Researcher: The target is an N-acetyltransferase domain-containing protein, possibly just one domain of it: MIIVSTDKSKLNVPFIQNFLKDIYWAAGRTIDEVQTTIDASFCFGIYLDDEQVGFARVVTDYVVFAYLMDVFIDEEYRGKGYSSILIDAMMKEPQLQQVKIWRLATSDAHFLYEKFGFTALAHPEKMMEKVIK

The starting binder is a nanobody: EVQLVESGGGVVQPGGSLRLSCAASGFTVEEYAMSWVRQAPGKGPEWVSSILAVGDTTYYADSVKGRFTISRDNSKNTLYLQMNSLRPEDTALYYCAREDDPLDGIIDKSSQGTLVTVSS

In silico complex, binder last:
């Protein structure tokens, strides 16, 4: 039975940390840092028979802006559409329905997010970043 | 080896119908999320429709909703796209793809696709 849940008490933090440590943009995150990001975010777990098989988190003020981060499905469960189920549930989450702007960055998952109305930035020249080393 | 072979394209008048097929070998269609993608002359690829492995949930691009239906026949290991009420802007090379990455739909551009031409 596949369930998407926003209950943070169900999250398997060691599982999440173990996956994120292998991801180049998240390498080196400690379990405490992962917990801090979970505490500060609106989180989704996806579960098969009570086992967590995926995760996503949303950094948001619930009104204007949401940034989608740390989306993954466990390698064993890939290719079956679990990521689409996760994103679909996220887009339908009642607490996030007032958000006006959703953003994310992806290297290779463009078609996944396009299913849910994400597009390339209309005005990428207006985006700036500062990287702290 | 994984192979996807598309067929069923052709020339049709506006308002007509076609049914595209995608025969798969080397893997079981039922176990993967599957997609149709099209590429019109001079344009980039456009996602058309997906069917998930879990729950048979389907998704459609807004441009084809209500006109196109994705389906599969697991006994024949084949994916289908029923296209009704065809319009000239549906003219494109259509190809199917398997999702190998749960965060991304993977488009196998090595397949040849099947050409659909909708012309008056």
């Amino acid at each position: 039975m596949i369930i998407v849940s926003t209950d943070k008490s169900k999250l398997n933090v060691p599982f999440i940390q173990n996956f994120l440590k292998d991801i180049y943009w998240a390498a080196g995150r400690t379990i405490d840092e992962v917990q801090t990001t979970i505490d500060a975010s609106f989180c989704f777990g996806i579960y098969l028979d009570d086992e967590q098989v995926g995760f996503a988190r949303v950094v948001t003020d619930y009104v204007v802006f949401a940034y989608l981060m740390d989306v993954f499905i466990d390698e064993e469960y890939r290719g079956k559409g679990y990521s689409s189920i996760l994103i679909d549930a996220m887009m339908k989450e009642p607490q996030l329905q007032q958000v006006k702007i959703w953003r994310l960055a992806t290297s290779d998952a463009h078609f996944l997010y396009e299913k849910f109305g994400f597009t390339a930035l209309a005005h990428p020249e207006k985006m700036m970043e500062k990287v702290i080393k | 080896e994984v192979q996807l072979v598309e067929s069923g394209g052709g020339v049709v008048q506006p308002g007509g119908s076609l049914r595209l097929s995608c025969a798969a070998s080397g893997f079981t269609v039922e176990e993967y999320a599957m997609s149709w993608v099209r590429q019109a002359p001079g344009k980039g690829p456009e996602w058309v429709s997906s069917i998930l492995a879990v729950g048979d949930t389907t998704y459609y691009a807004d441009s084809v909703k209500g006109r196109f239906t994705i389906s599969r026949d697991n006994s024949k290991n084949t994916l289908y796209l029923q296209m009704n009420s065809l319009r000239p802007e549906d003219t494109a090379l259509y190809y199917c793809a398997r999702e190998d990455d749960p965060l991304d739909g993977i488009i196998d551009k090595s397949s040849q696709g099947t050409l659909v031409t909708v012309s008056s």

Where does it sit?

Modeller: It covers the target's loop around Arg78 to Gly81, the following helix with Ser84, Ile85 and Asp88, and a second helix carrying Phe111 and Lys115. Target loops around Trp25 and Asp108 lie nearby. Numbering is sequential along each chain, with no antibody scheme. All structures and outcomes here are computed, and none has been tested experimentally.

Researcher: What does p.Tyr59Arg/p.Asp104Arg do, just past CDR2 and within CDR3?

Modeller: It is predicted to weaken binding. Binder Tyr59 hydrogen-bonds to target Asp88 and rests against Phe116, while binder Asp104 sits near the like-charged target Asp108. Arginines might seem to suit both acids, but the design has no reliable pose, and neither mutation can be blamed alone.

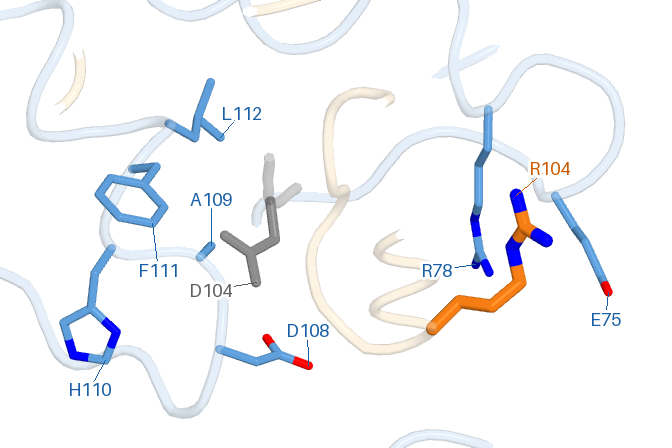
The p.Asp104Arg mutation is laid onto the earlier pose near target Arg78, Asp108 and Phe111, with the old side chain gray, the new orange and target residues blue. Throughout, dashed lines are the polar contacts of just the one model drawn; the text follows the consensus of the predictions, so the two can differ.

Researcher: And p.Ser50Tyr/p.Glu99Asn, at the starts of CDR2 and CDR3?

Modeller: That design ranks lower. In the parent sequence, binder Ser50 grazes target Lys115 and binder Glu99 forms a salt bridge with it. Removing the charge while adding bulk nearby may spoil that pairing, though the new pose is too uncertain to tell.

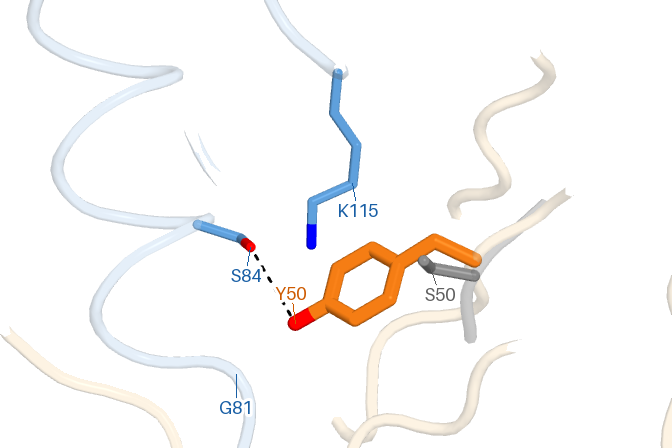
The p.Ser50Tyr mutation is shown with target Gly81, Ser84 and Lys115.

Researcher: What about p.Glu99Val alone?

Modeller: It comes out behind in the prediction, with no dependable placement. Valine cannot form the salt bridge to target Lys115, which suggests that the acid matters in its own right.

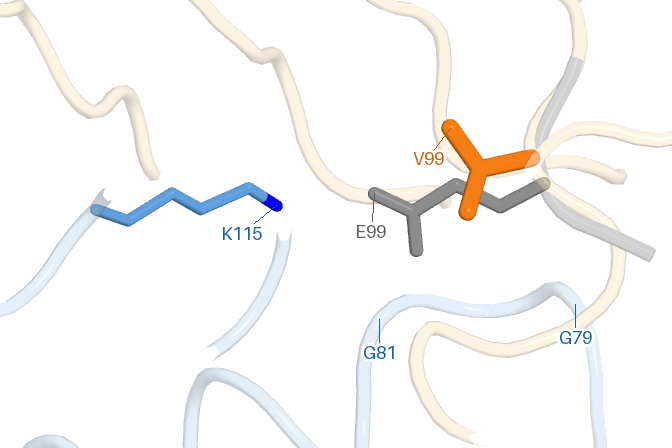
The p.Glu99Val mutation appears beside target Gly79, Gly81 and Lys115.

Researcher: How does p.Ile106Gly, later in CDR3, fare?

Modeller: It ranks higher and becomes the parent sequence. The isoleucine has no steady contact, whereas glycine makes a backbone-to-backbone hydrogen bond with target Asp108. Binder Asp101 also gains contact with target Ile73 and hydrogen bonds to Arg78 and Gly79. Glycine's flexibility probably lets the loop settle closer.

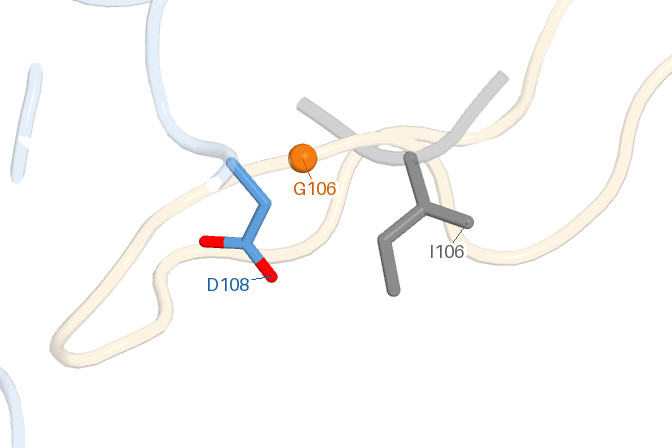
The p.Ile106Gly mutation is shown by target Asp108, with the old binder laid onto the new pose.

Researcher: What follows from p.Val54Leu in CDR2?

Modeller: The calculation disfavors it. Binder Val54 nestles among target Ile2, Lys80, Tyr82 and Ile85, with a backbone hydrogen bond to Lys80. Leucine is also hydrophobic but may be too long for this spot; no trustworthy pose emerges.

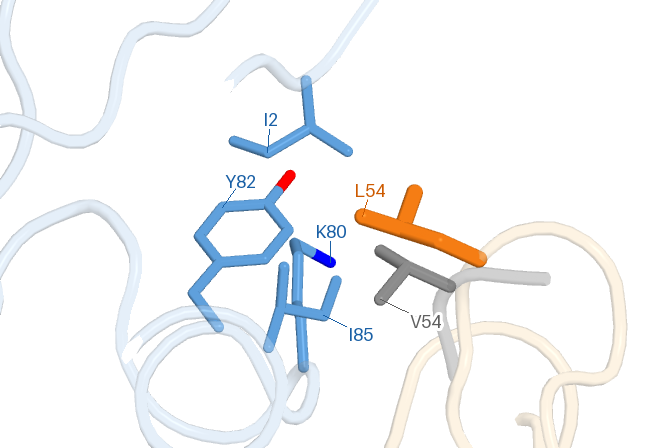
The p.Val54Leu mutation is drawn among target Ile2, Lys80, Tyr82 and Ile85.

Researcher: And p.Asp100Ser in CDR3?

Modeller: This is predicted to strengthen binding and is carried forward. The aspartate only brushes target Arg78 and Gly79, and serine has no consistent contact, so the benefit looks indirect. Binder Glu99 now meets target Phe111 and binder Leu103 meets target Arg78, although binder Asp101 loses hydrogen bonds to target Arg78 and Ser83.

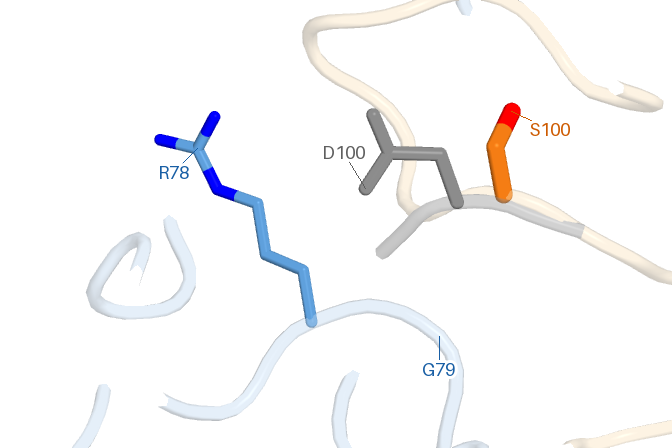
The p.Asp100Ser mutation appears with target Arg78 and Gly79.

Researcher: What happens with p.Glu31Asp in CDR1?

Modeller: It ranks about level, so the parent sequence keeps Glu31. Either residue hydrogen-bonds to target Lys80 through its own backbone, which may explain why shortening the side chain matters little.

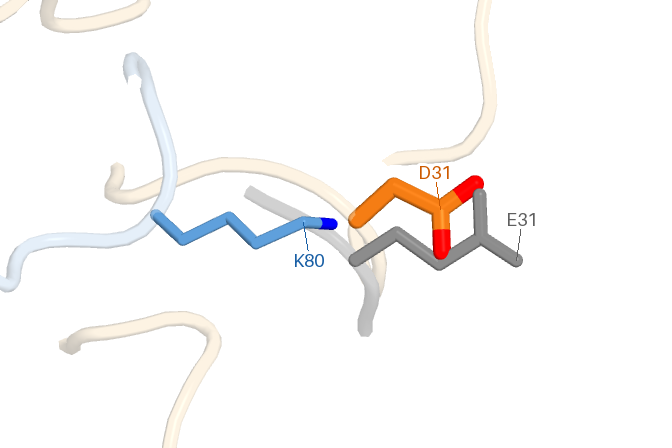
The p.Glu31Asp mutation is shown next to target Lys80.

Researcher: How about p.Leu52Tyr in CDR2?

Modeller: That design is expected to be a much weaker binder. Binder Leu52 lies against target Gly81, Ser84 and Ile85, where loop turns into helix. With tyrosine there is no convincing pose, perhaps because the large, rigid ring cannot fit so close to the target's backbone.

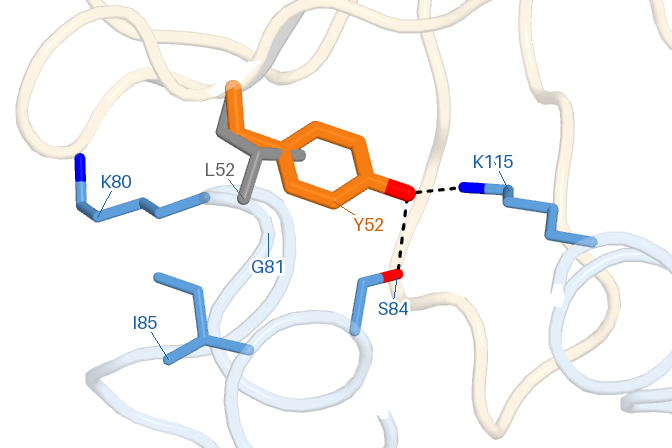
The p.Leu52Tyr mutation is drawn with target Gly81, Ser84 and Ile85.

Researcher: And p.Glu99Ser, back in CDR3?

Modeller: It ranks far lower, and its placement is uncertain. Binder Glu99 both touches target Phe111 and pairs with Lys115. Serine, like valine and asparagine, is shorter and uncharged, so the position seems to need reach and negative charge.

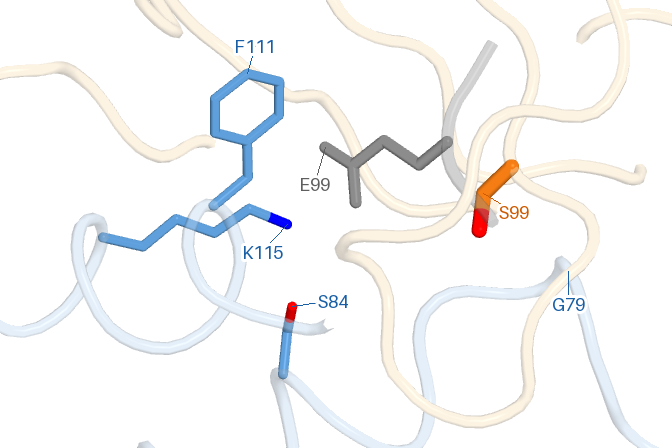
The p.Glu99Ser mutation appears near target Ser84, Phe111 and Lys115.

Researcher: What does p.Ala33Gln do in CDR1?

Modeller: It is disfavored by the calculation. Glutamine keeps alanine's backbone hydrogen bond with target Gly79, and adds contact with Gly81 and a hydrogen bond to Ser84. Those contacts do not explain the result.

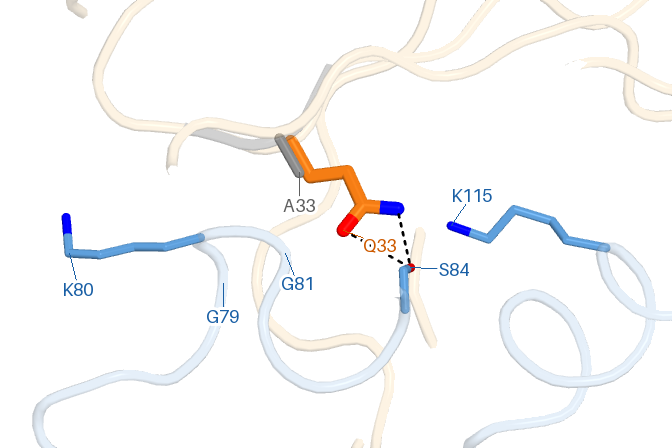
The p.Ala33Gln mutation is shown with target Gly79, Gly81 and Ser84.

Researcher: What about p.Pro102Arg/p.Leu103Pro, in the middle of CDR3?

Modeller: The pair comes out ahead in the prediction and joins the parent sequence. Binder Pro102 contacts target Ser83 and Leu112, whereas arginine only skims Arg78. At binder position 103, leucine's contacts with target Phe19, Trp25 and Arg78 give way to proline against Trp25 and Phe72, aromatic partners that suit its ring. Binder Asp101 gains hydrogen bonds to the target backbone at Lys80 and Gly81, while binder Gly105 loses its bond to target Asp108. Moving the proline may reshape the loop, but neither mutation can take sole credit.

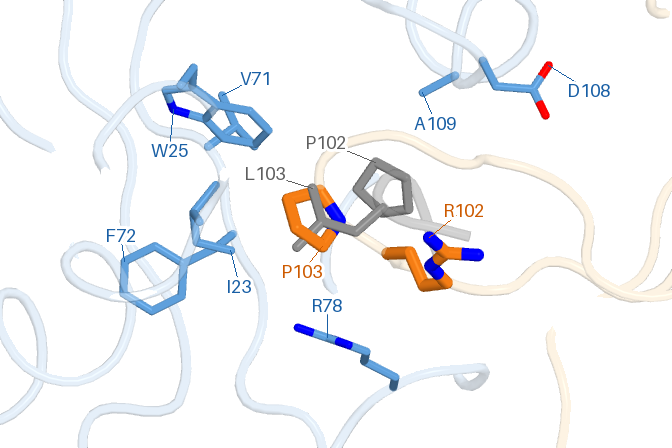
The p.Pro102Arg/p.Leu103Pro mutations are drawn with target Trp25, Phe72 and Arg78.

Researcher: How does p.Ser100Gln compare?

Modeller: It ranks lower. In the current parent sequence, Ser100 makes a backbone hydrogen bond with target Gly79. Glutamine merely grazes target Arg78 and Gly79, and binder Glu99 loses contact with target Phe111. The longer side chain may displace the loop, a cost that new framework contacts apparently do not repay.

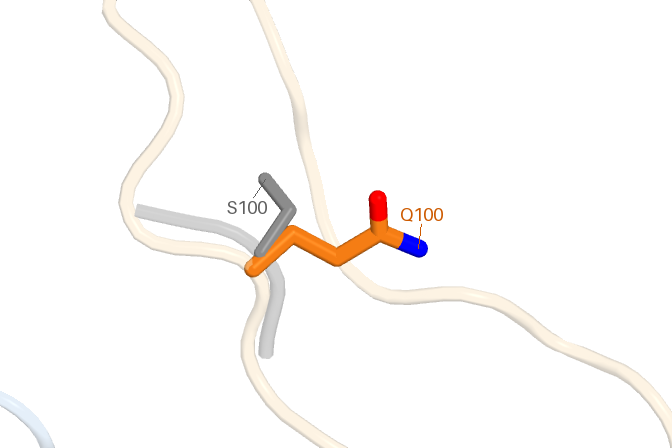
The p.Ser100Gln mutation is shown with no target residue near enough to draw.

Researcher: And p.Pro103Leu/p.Gly105Tyr in the same loop?

Modeller: Together they are predicted to weaken binding greatly. Binder residue 103 leaves target Trp25 and Phe72 for a faint contact with Asp108. Binder residue 105, formerly just brushing target Asp108 and Ala109, now leans on Phe111. Binder Ser100 loses its bond to target Gly79, and binder Asp104 its contact with target Tyr24. The loop seems to shift, through either mutation or both.

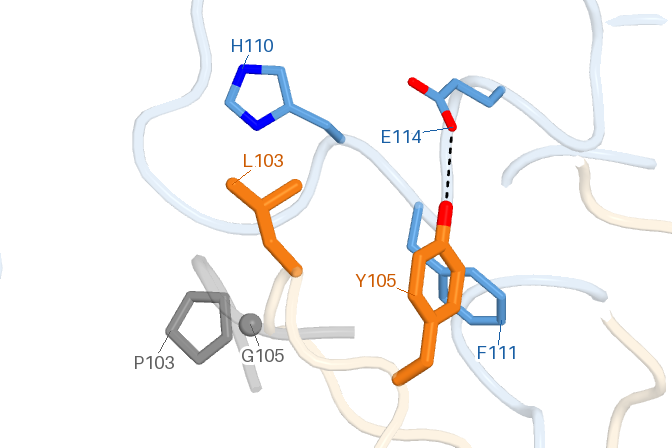
The p.Pro103Leu/p.Gly105Tyr mutations appear by target His110, Phe111 and Glu114, with the old binder laid onto the new pose.

Researcher: What does p.Ser100Tyr give?

Modeller: An expected weaker binder. Tyrosine lies against target Arg78 but gives up serine's backbone bond with Gly79. Binder Asp101 trades hydrogen bonds to the target backbone at Gly79, Lys80 and Ser83 for bonds to Arg78 and Tyr82, and binder Asp104 nears the like-charged target Asp108. As with glutamine, extra bulk appears to disturb the neighbors.

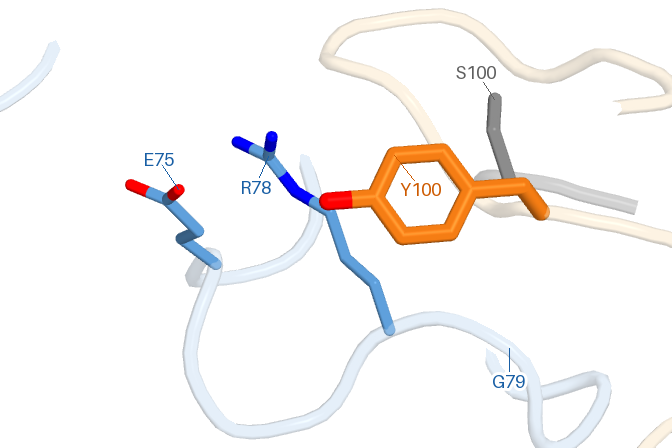
The p.Ser100Tyr mutation is shown beside target Glu75, Arg78 and Gly79.

Researcher: How about p.Ile107Leu, toward the end of CDR3?

Modeller: The calculation favors it, and it enters the parent sequence. Both isomers rest against target Phe111. Binder Trp47 gains contact with target Glu114, binder Tyr59 with target Lys115, and binder Pro103 exchanges target Phe72 for Ile23. The different branching may let the nanobody sit better against that helix.

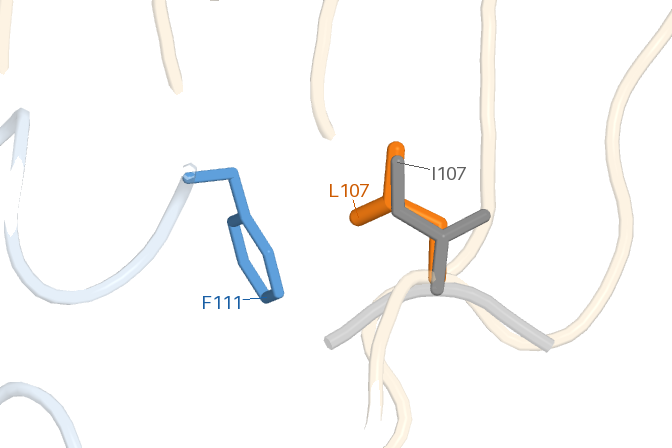
The p.Ile107Leu mutation is drawn against target Phe111.

Researcher: And p.Gly105Met, nearby?

Modeller: The prediction is essentially unchanged, so glycine stays. Both residues make only glancing contact around target Asp108 and Ala109. Changes elsewhere may cancel out: binder Arg102 settles against target Arg78, for example, while binder Asp104 loses a hydrogen bond to target Tyr24.

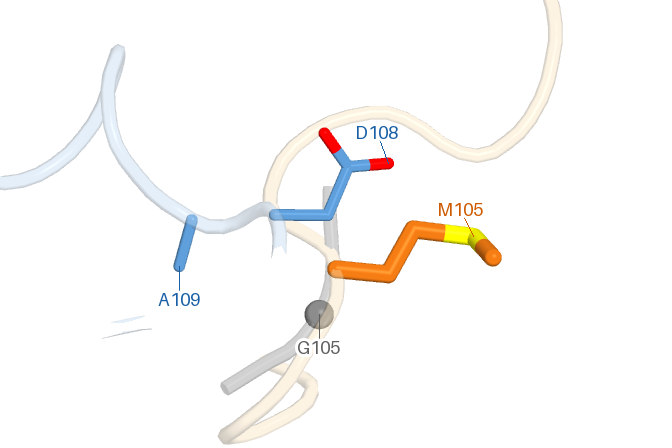
The p.Gly105Met mutation appears with target Asp108 and Ala109.

Researcher: What happens with p.Asp101Tyr in CDR3?

Modeller: It comes out far behind in the prediction. Binder Asp101 hydrogen-bonds to the target backbone at Gly79, Lys80, Gly81 and Ser83, and to the Ser83 side chain. A compact carboxylate suits the backbone amides exposed at the start of a helix. Tyrosine engages only target Arg78, so losing that network is the likely cause.

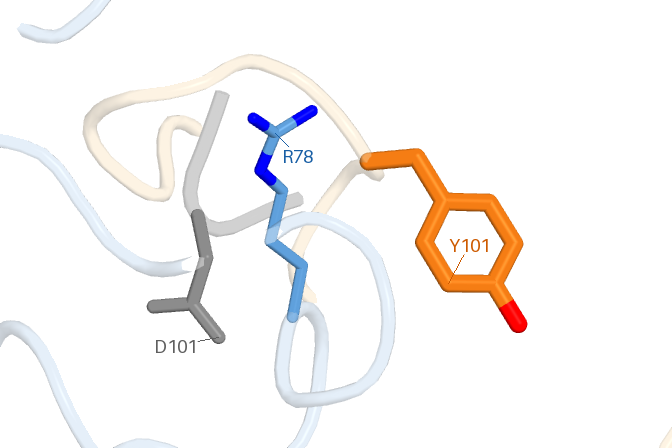
The p.Asp101Tyr mutation is shown by target Arg78, with the old binder laid onto the new pose.

Researcher: And p.Leu52Val/p.Tyr59Asn, in and just after CDR2?

Modeller: That design ranks much lower, with no reliable pose. Binder Leu52 covers target Gly81, Ser84 and Ile85, while binder Tyr59 spans target Ser84, Asp88, Lys115 and Phe116 and hydrogen-bonds to Asp88. The smaller replacements probably fall short of these surfaces, though their effects cannot be separated.

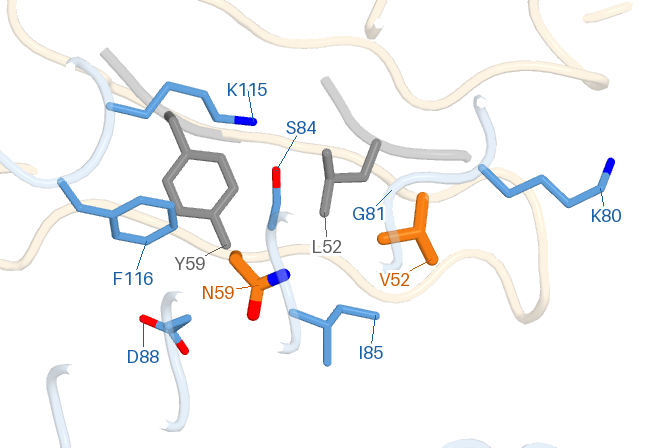
The p.Leu52Val/p.Tyr59Asn mutations are drawn with target Ser84, Ile85, Asp88, Lys115 and Phe116.

Researcher: Which design is best overall?

Modeller: The one carrying p.Asp100Ser/p.Pro102Arg/p.Leu103Pro/p.Ile106Gly/p.Ile107Leu, all in CDR3. It ranks far higher than the start and has a confidently predicted interface. Its sequence is: EVQLVESGGGVVQPGGSLRLSCAASGFTVEEYAMSWVRQAPGKGPEWVSSILAVGDTTYYADSVKGRFTISRDNSKNTLYLQMNSLRPEDTALYYCARESDRPDGGLDKSSQGTLVTVSS

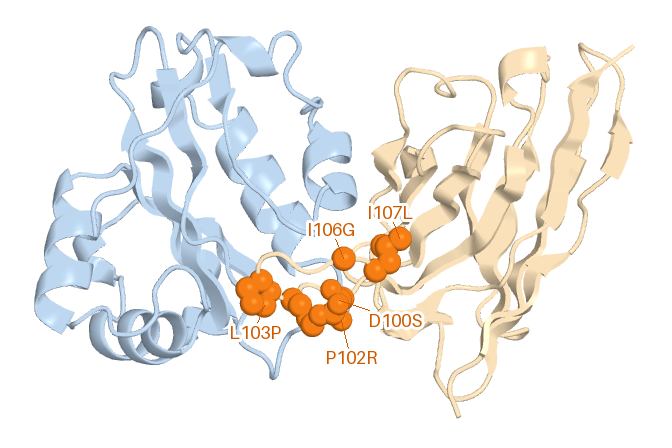
The whole final complex shows the target in pale blue and the binder in pale orange, with side chains that differ from the start as orange spheres.

Researcher: What does this target want from a binder?

Modeller: The predictions favor two acidic anchors on the binder: Asp101, held by the target backbone between Gly79 and Ser83, and Glu99, paired with target Lys115. Binder residues 31, 33, 53 and 100 add backbone hydrogen bonds to target Gly79 and Lys80. Against the helices, the favored binder residues are aliphatic Leu52 and Val54 by target Ile85, aromatic Tyr59 by target Asp88 and Phe116, and Trp47 and Leu107 by target Phe111.

Within CDR3, the calculation prefers a small Ser100, a flexible Gly106 beside target Asp108, and Pro103, introduced along with Arg102, against target Trp25. In that arrangement, binder Asp104 hydrogen-bonds to target Tyr24, Thr106 and Ser107. Binder positions 31 and 105 tolerate aspartate and methionine respectively.

The predictions argue against removing either acidic anchor, enlarging binder residues 33, 52, 54 or 100, or shrinking 52 and 59 together. A new contact is not enough to make a design rank higher, so each mutation is best judged by what it does to the whole interface.